Reshaping a minibinder against archaeal riboflavin synthase

This site on archaeal riboflavin synthase mixes exposed hydrocarbon with charged side chains and backbone polar groups. A binder has to cover the greasy parts without stripping water from polar atoms that it cannot partner.

The target sequence was: MGKQVKVGIVDTMFARADMASFAIDEISRRFPGTQIVRSTVPGVKDLAIGCCLLDRKEKPDVLLALGMVGKEPIDTQCGHEASLGIQMAKMKLGKHIVEVFVHEFEGKDEADLHSIFEDRTRKHAANAVLLVSSPEELTKRAGTGVRQGRQDAGRIKKR

The starting binder, 63 residues long, was: SREMTEEEFDIMLLASLYKSLIQDAGMTPEQAFNELLDVSGLSPETVRKGIALGEEQMRREAQ

Here is the predicted structure of the unmutated complex.
């Protein structure tokens, strides 16, 4: 177990589920000793700003940006703009910001939507910690074995 | 050309977030001030500069 990881979480007031609580629970359960700091901003358009401010204040090793995108076409546009802002923040800060967006149209009903929020948030939160906690392990395994290590299938865009 | 200082950058971020707290979250100016202090960890003086910039920007946009 290497250095202790500090995770910064930025969530939104407008999300219809407490996504941060899912992330905190998953990280605390799977990675005991991880430090967590959290801020809340109004909506997804504010997540990039929130990440920059939280980074200044707390200097986390990795950030999670958690948000919900509403059903209307204008909400989809806002989600896209938020994602671009987060990419700019990553480049400015020189560190990972793991984006977790759930679109309201993805759920068939509220129970299904809640399950999507929880599952996606927990998976990405765990991945965020792993991105910074095991960098040497990834390097040790790169190109040497045929084994299964990580599911590094990545995106499927092989021409 | 002059590089933006760290404080100038912070003031711009605070102004943008202030506008969102007022316009989108429906906060009063006092509520927004306290929220900006909490989320930024910056001095009250710096937060007030951000608010002043945000208020100026909202005033110009209303013209």
């Amino acid at each position: 177990m290497g250095k202790q990881v500090k995770v910064g979480i930025v969530d939104t007031m407008f999300a219809r589920a407490d996504m941060a609580s899912f992330a905190i629970d998953e990280i605390s359960r799977r990675f005991p000793g991880t430090q967590i700091v959290r801020s809340t901003v109004p909506g997804v358009k504010d997540l990039a700003i929130g990440c920059c401010l939280l980074d200044r204040k707390e200097k986390p090793d990795v950030l999670l940006a958690l948000g919900m995108v509403g059903k209307e076409p204008i909400d989809t546009q806002c989600g896209h703009e938020a994602s671009l802002g987060i990419q700019m923040a990553k480049m400015k800060l020189g560190k990972h910001i793991v984006e977790v967006f759930v679109h309201e149209f993805e759920g068939k009903d509220e129970a299904d939507l809640h399950s999507i929020f929880e599952d996606r948030t927990r998976k990405h939160a765990a991945n965020a910690v792993l991105l910074v906690s095991s960098p040497e392990e990834l390097t040790k395994r790169a190109g040497t074995g045929v084994r299964q290590g990580r599911q590094d299938a990545g995106r499927i865009k092989k021409r | 050309s002059r590089e933006m200082t760290e404080e100038e950058f912070d003031i711009m971020l605070l102004a943008s977030l202030y506008k969102s707290l007022i316009q989108d979250a429906g906060m009063t100016p006092e509520q927004a001030f306290n929220e900006l202090l909490d989320v930024s960890g910056l001095s009250p003086e710096t937060v007030r500069k951000g608010i002043a910039l945000g208020e100026e920007q909202m005033r110009r946009e209303a013209q």

The binder's first helix ran from the target's Arg56 and Lys92 to its Met13 and Phe14, with the second helix alongside. All structures and binding effects described here were computed, not measured. Each step modified the current lead, initially the starting design.

The first step, S20K with S40Q, underperformed in silico. Binder Ser20 had hydrogen-bonded to target Asp46, while Ser40, on the second helix, grazed target Leu53 and Lys57. The variant could not be placed reliably. Lysine may have been too long to replace the serine's bond, despite its complementary charge.

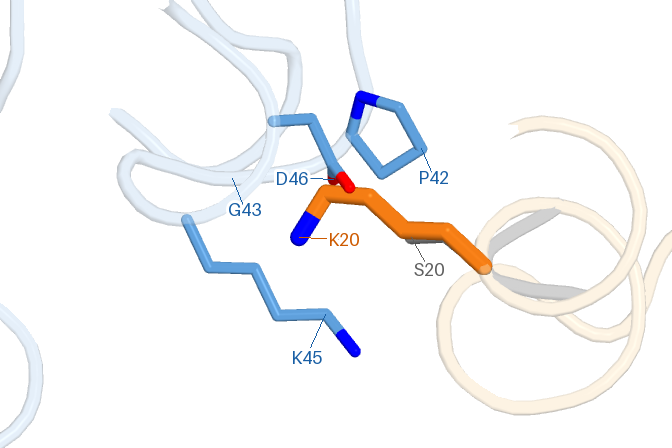
S20K overlaid on the earlier pose near target Pro42, Gly43, Lys45 and Asp46, with the old side chain gray, the new orange and the target blue. Only one of the repeated predictions is pictured each time, with dashes for its possible hydrogen bonds; only those that persist from model to model count as bonds in the text.

E35F with S40N was disfavored by the calculation. Both second-helix positions had been peripheral, with binder Glu35 just reaching target Thr40. No dependable binding mode emerged, and such light contacts did not explain the loss.

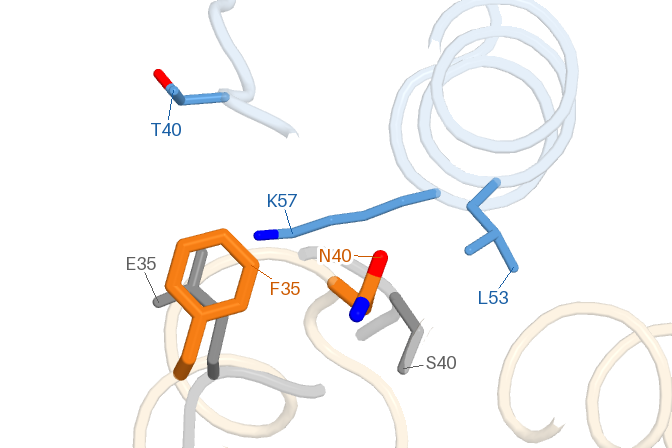
E35F and S40N with target Thr40, Leu53 and Lys57.

Pairing D24L with E35F left predicted binding about the same, and neither was kept. Binder Leu24 still rested against target Phe14 but lacked the aspartate's salt bridge to Lys45, while binder Phe35 remained marginal. That bridge therefore seemed dispensable.

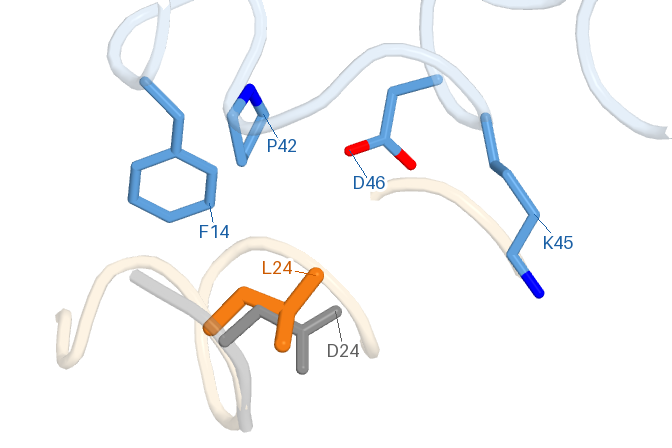
D24L with target Phe14, Pro42, Lys45 and Asp46.

F9L with L17I came out behind in the prediction. On the first helix, Phe9 had leaned on target Lys92, and Leu17 on target Val41 and Asp46. The new pose was uncertain. Isoleucine branches close to the backbone and may have fitted poorly, though either change could have been responsible.

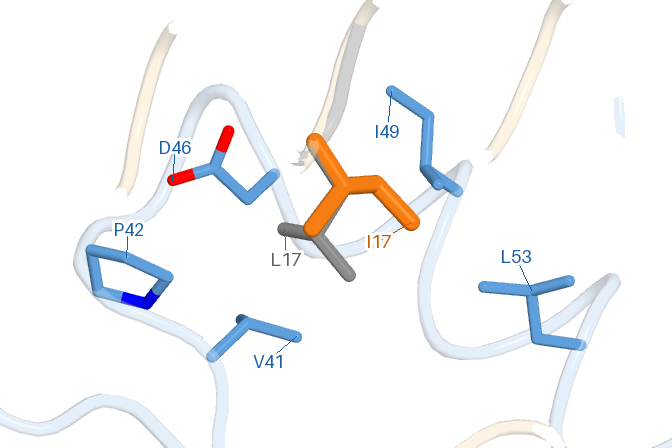
L17I overlaid on the earlier pose, with target Val41, Pro42, Asp46, Ile49 and Leu53.

Predicted binding was weaker with D10Q and V39W. Binder Asp10 had formed a salt bridge with target Arg56, and binder Val39 had skimmed the target strand at Ser39 and Thr40. Without a trustworthy pose, lost charge and added bulk both remained plausible causes.

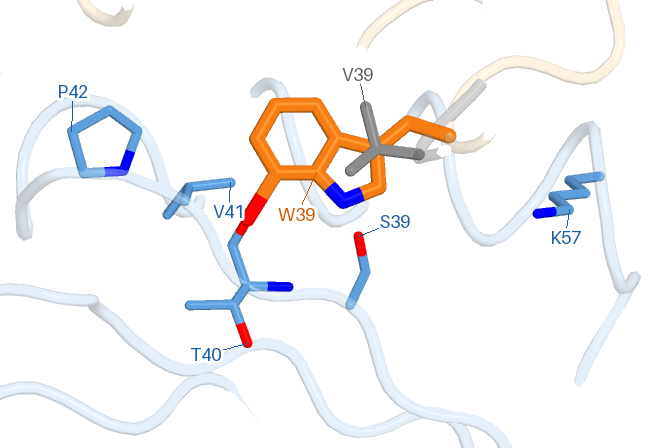
V39W with target Ser39, Thr40, Val41, Pro42 and Lys57.

L17Q with D24E was predicted to impair binding, and left the binder's placement unresolved. Glutamate preserved the charge that had paired with target Lys45, so the likelier cost was a polar amide where binder Leu17 had covered target Val41.

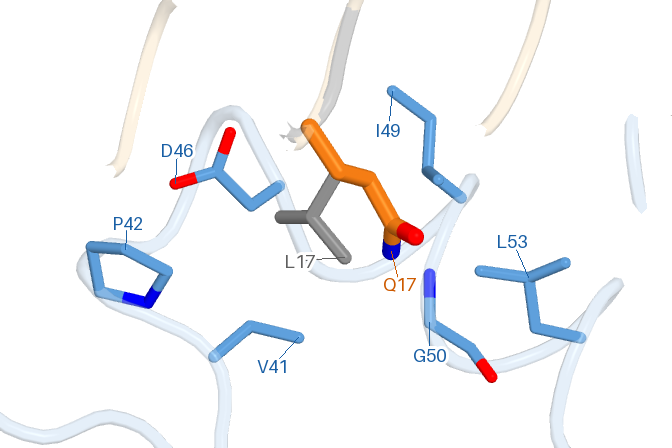
L17Q overlaid on the earlier pose, with target Val41, Pro42, Asp46, Ile49, Gly50 and Leu53.

The calculation disfavored L13M with G41K. Binder Leu13 had nestled against target Ile49 and Leu53, and Gly41, in a binder loop, lay close to target Lys57. No reliable complex resulted. A floppier side chain on the hydrophobic patch, or repulsion between lysines, could have been to blame.

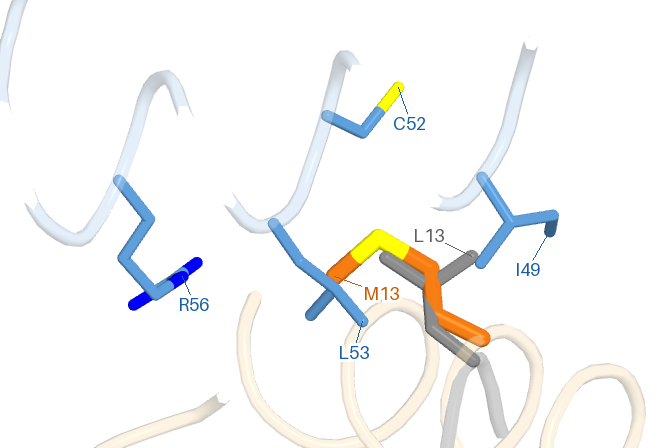
L13M with target Ile49, Cys52, Leu53 and Arg56.

F9Q alone outperformed the starting design in silico and became the current lead. Where binder Phe9 had simply rested against target Lys92, Gln9 made a hydrogen bond to it. An amide oxygen can accept a bond from lysine's charged tip, which probably suited this spot better than a ring.

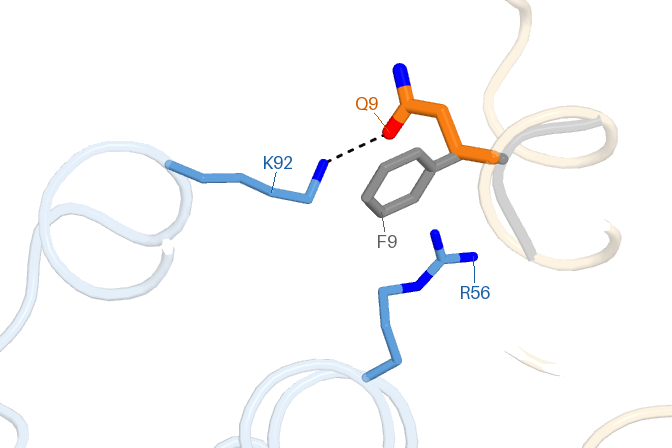
F9Q with target Arg56 and Lys92.

With E6Y, predicted binding was far weaker. Binder Glu6, early in the first helix, had lain against target Arg56 in a salt bridge. Tyrosine removed the charge and added a bulky ring, but the uncertain pose could not separate those effects.

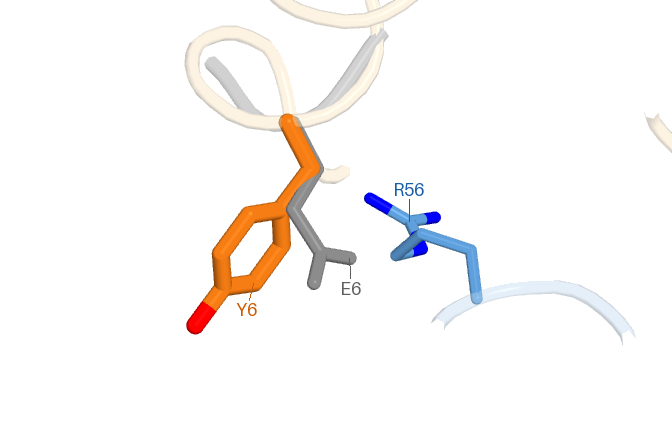
E6Y overlaid on the earlier pose, with target Arg56.

G41H fell far behind in the prediction. Binder Gly41 had only brushed target Lys57, and the variant found no convincing placement. Glycine allows backbone angles and close approaches that other residues resist, and the loop may have needed that freedom.

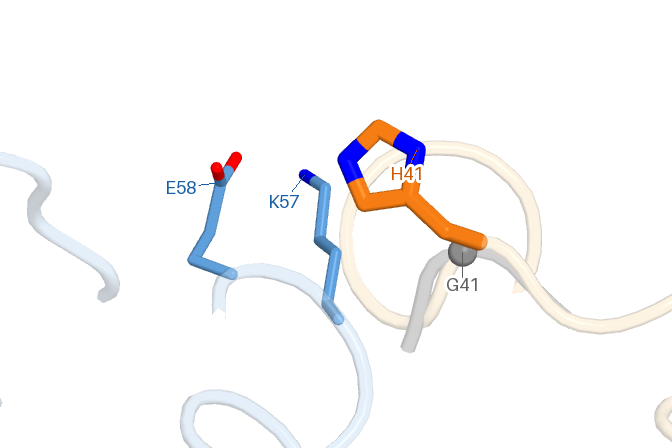
G41H overlaid on the earlier pose, with target Lys57 and Glu58.

Q9S underperformed the current lead in silico and gave no dependable pose. Serine can hydrogen-bond too, but it was probably too short to reach target Lys92 as binder Gln9 had.

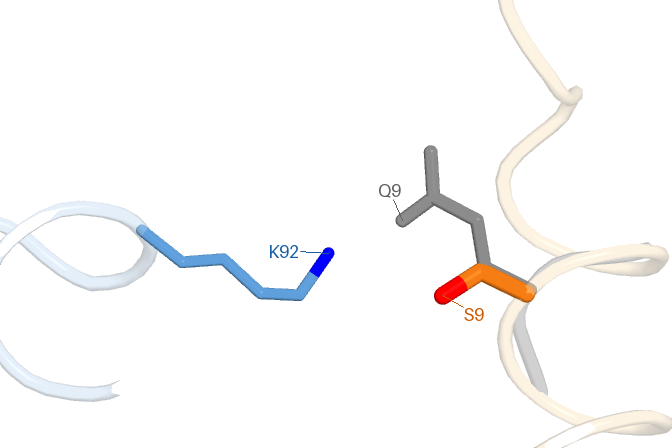
Q9S with target Lys92.

L17R was strongly disfavored by the calculation. Binder Leu17 had sat mid-interface against target Val41 and Asp46. Arginine could in principle pair with that aspartate, but no credible complex formed, suggesting that the spot could not house a long, charged group.

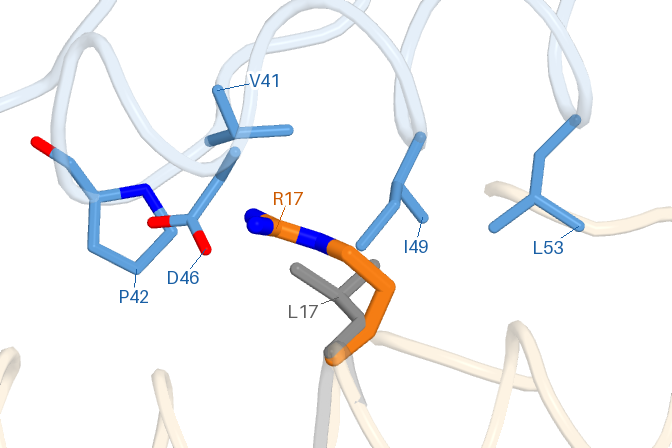
L17R overlaid on the earlier pose, with target Val41, Pro42, Asp46, Ile49 and Leu53.

D24Q with V39Q came out far ahead in the prediction, and both joined Gln9 in the current lead. Binder Gln24 stayed against target Phe14 without the bridge to Lys45. Where the valine had hardly made contact, binder Gln39 settled against target Ser39 and hydrogen-bonded to the backbone of Thr40. Binder Leu13 also gained target Cys52. Partnering the strand's backbone was a plausible source of the gain, but neither change was tested alone.

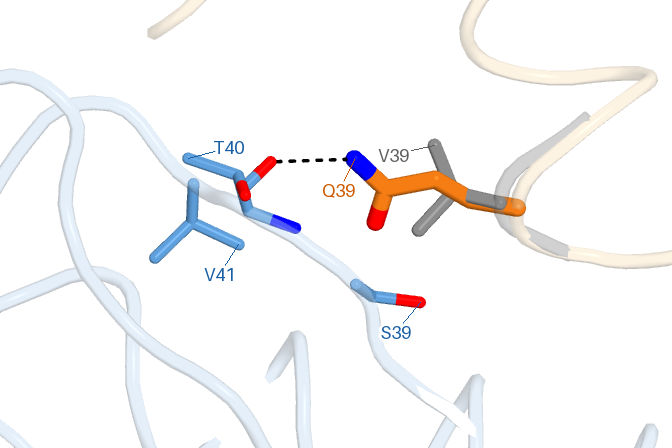
V39Q with target Ser39, Thr40 and Val41.

E6A with L21W was predicted to impair binding. Binder Ala6 lost the salt bridge and nearly all contact with target Arg56. Binder Trp21 spread over target Thr40, Val41 and Pro42, where leucine had met only Pro42. Elsewhere, binder Leu17 gained target Ile49 and binder Gln39 bonded to target Ser39, while binder Leu13 lost target Cys52. Uncovering the arginine or accommodating the large indole may have outweighed the additions.

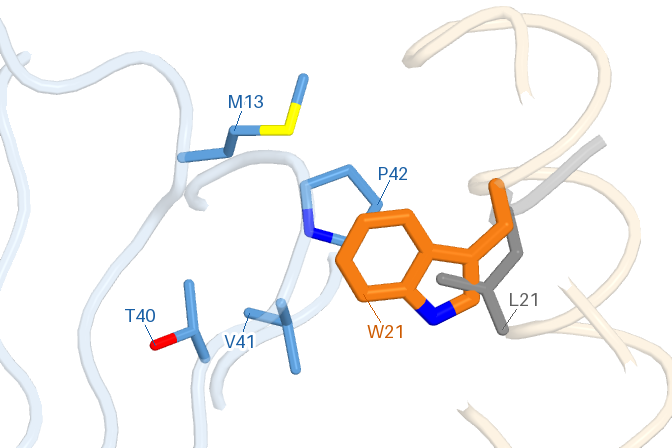
L21W with target Met13, Thr40, Val41 and Pro42.

E6Q came out level in the prediction and was not carried forward. Binder Gln6 still lay along target Arg56, without a salt bridge. Charge thus seemed to matter little here, and tyrosine's earlier penalty more likely reflected its shape.

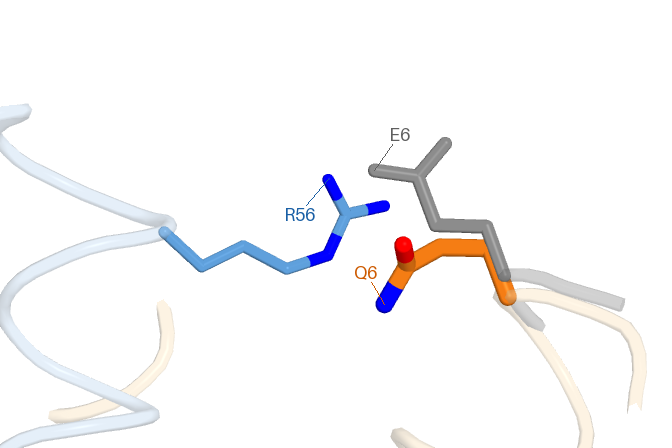
E6Q with target Arg56.

Predicted binding weakened with L13F. The binder's new ring kept target Ile49 and Cys52 but traded Leu53 for Lys92. A flat, rigid side chain apparently fitted this helical surface less well than leucine.

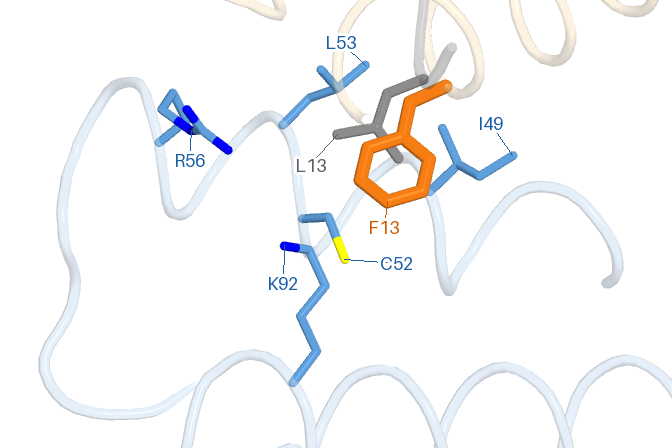
L13F with target Ile49, Cys52, Leu53, Arg56 and Lys92.

S16M with S20E underperformed by a wide margin in silico. On the first helix, Ser16 had sat against target Ile49 and Ser20 had bonded to target Asp46. The variant's placement was unreliable. Glutamate probably set like charges together, and methionine may have added crowding.

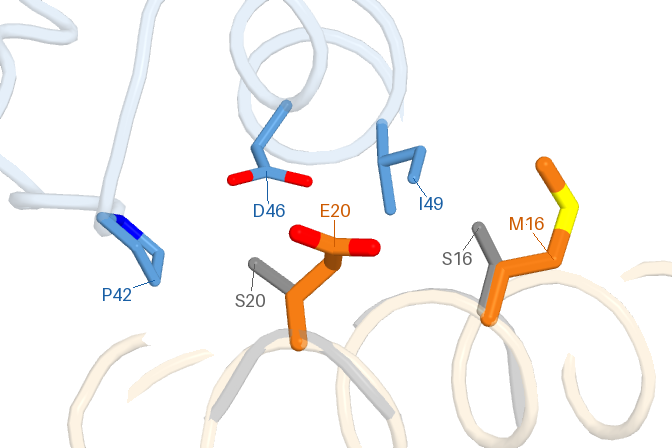
S20E and S16M with target Pro42, Asp46 and Ile49.

E6K with D10R was predicted to impair binding severely. Both binder acids had paired with target Arg56, and the variant had no well-defined pose. Two positive side chains flanking that arginine would be expected to repel it.

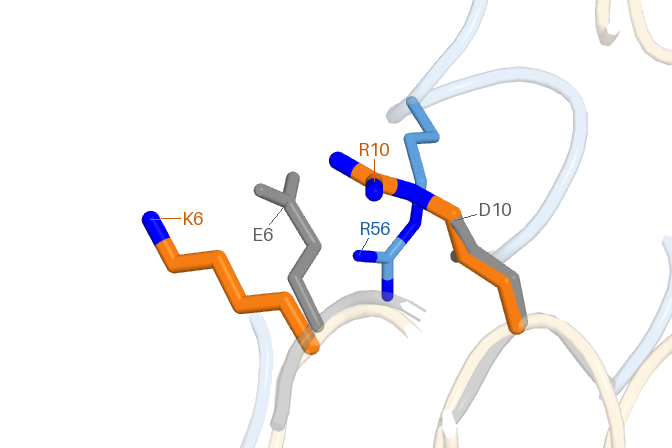
E6K and D10R overlaid on the earlier pose, with target Arg56.

D10Y with L21F was favored by the calculation and became the current lead. Binder Tyr10 gave up a salt bridge but lay against both Leu53 and Arg56 of the target, while binder Phe21 kept the contact with target Pro42. Binder Leu17 gained target Ile49, and binder Asp38 formed a salt bridge with target Lys57. Meanwhile binder Glu6 lost its bridge, and binder Leu13 lost target Cys52 and Leu53. Aromatic rings sit well against arginine and proline, so either change could have helped.

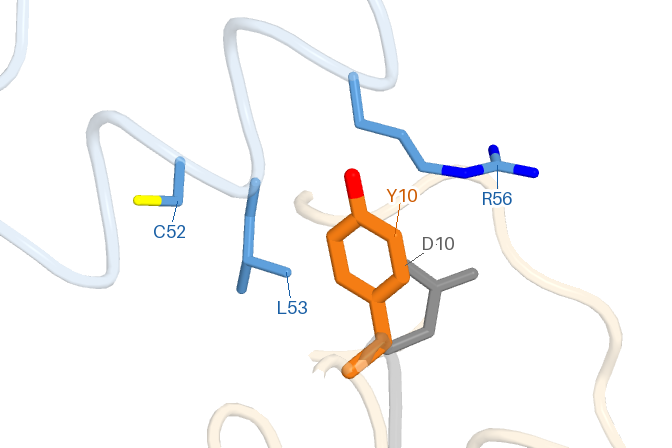
D10Y with target Cys52, Leu53 and Arg56.

That design was the best overall. It carried F9Q, D10Y, L21F, D24Q and V39Q, with a confidently modelled interface and far stronger predicted binding than the start.

Its sequence was: SREMTEEEQYIMLLASLYKSFIQQAGMTPEQAFNELLDQSGLSPETVRKGIALGEEQMRREAQ

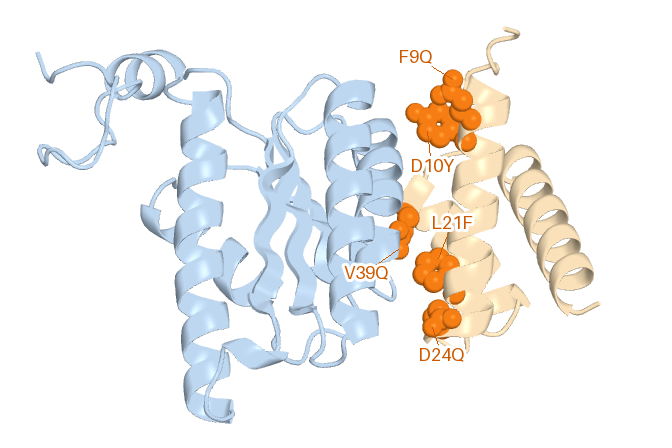
The final complex, with the target pale blue, the binder pale orange and side chains that differ from the start as orange spheres.

For this target, the predictions favored a first helix with a nonpolar middle: leucines at binder positions 13 and 17 over target Ile49 and Val41, and Ala25 against target Met13 and Pro42. They also favored, as a pair, binder Tyr10 against target Leu53 and Arg56 and binder Phe21 on target Pro42. Around these belonged polar groups of suitable reach, namely binder Gln9 for target Lys92, Ser20 for target Asp46, Asp38 for target Lys57 and Gln39 for the target's Thr40 backbone. Neutral glutamine served at binder positions 6 and 24, and loop position 41, whose backbone finally bonded to target Arg56, was best left as glycine.

The calculations argued against arginine at binder position 17, rings at 6, 13 or 41, and a short side chain at 9. Less certainly, because the changes came in pairs, they also disfavored long charged residues at 20 and positive charges around target Arg56.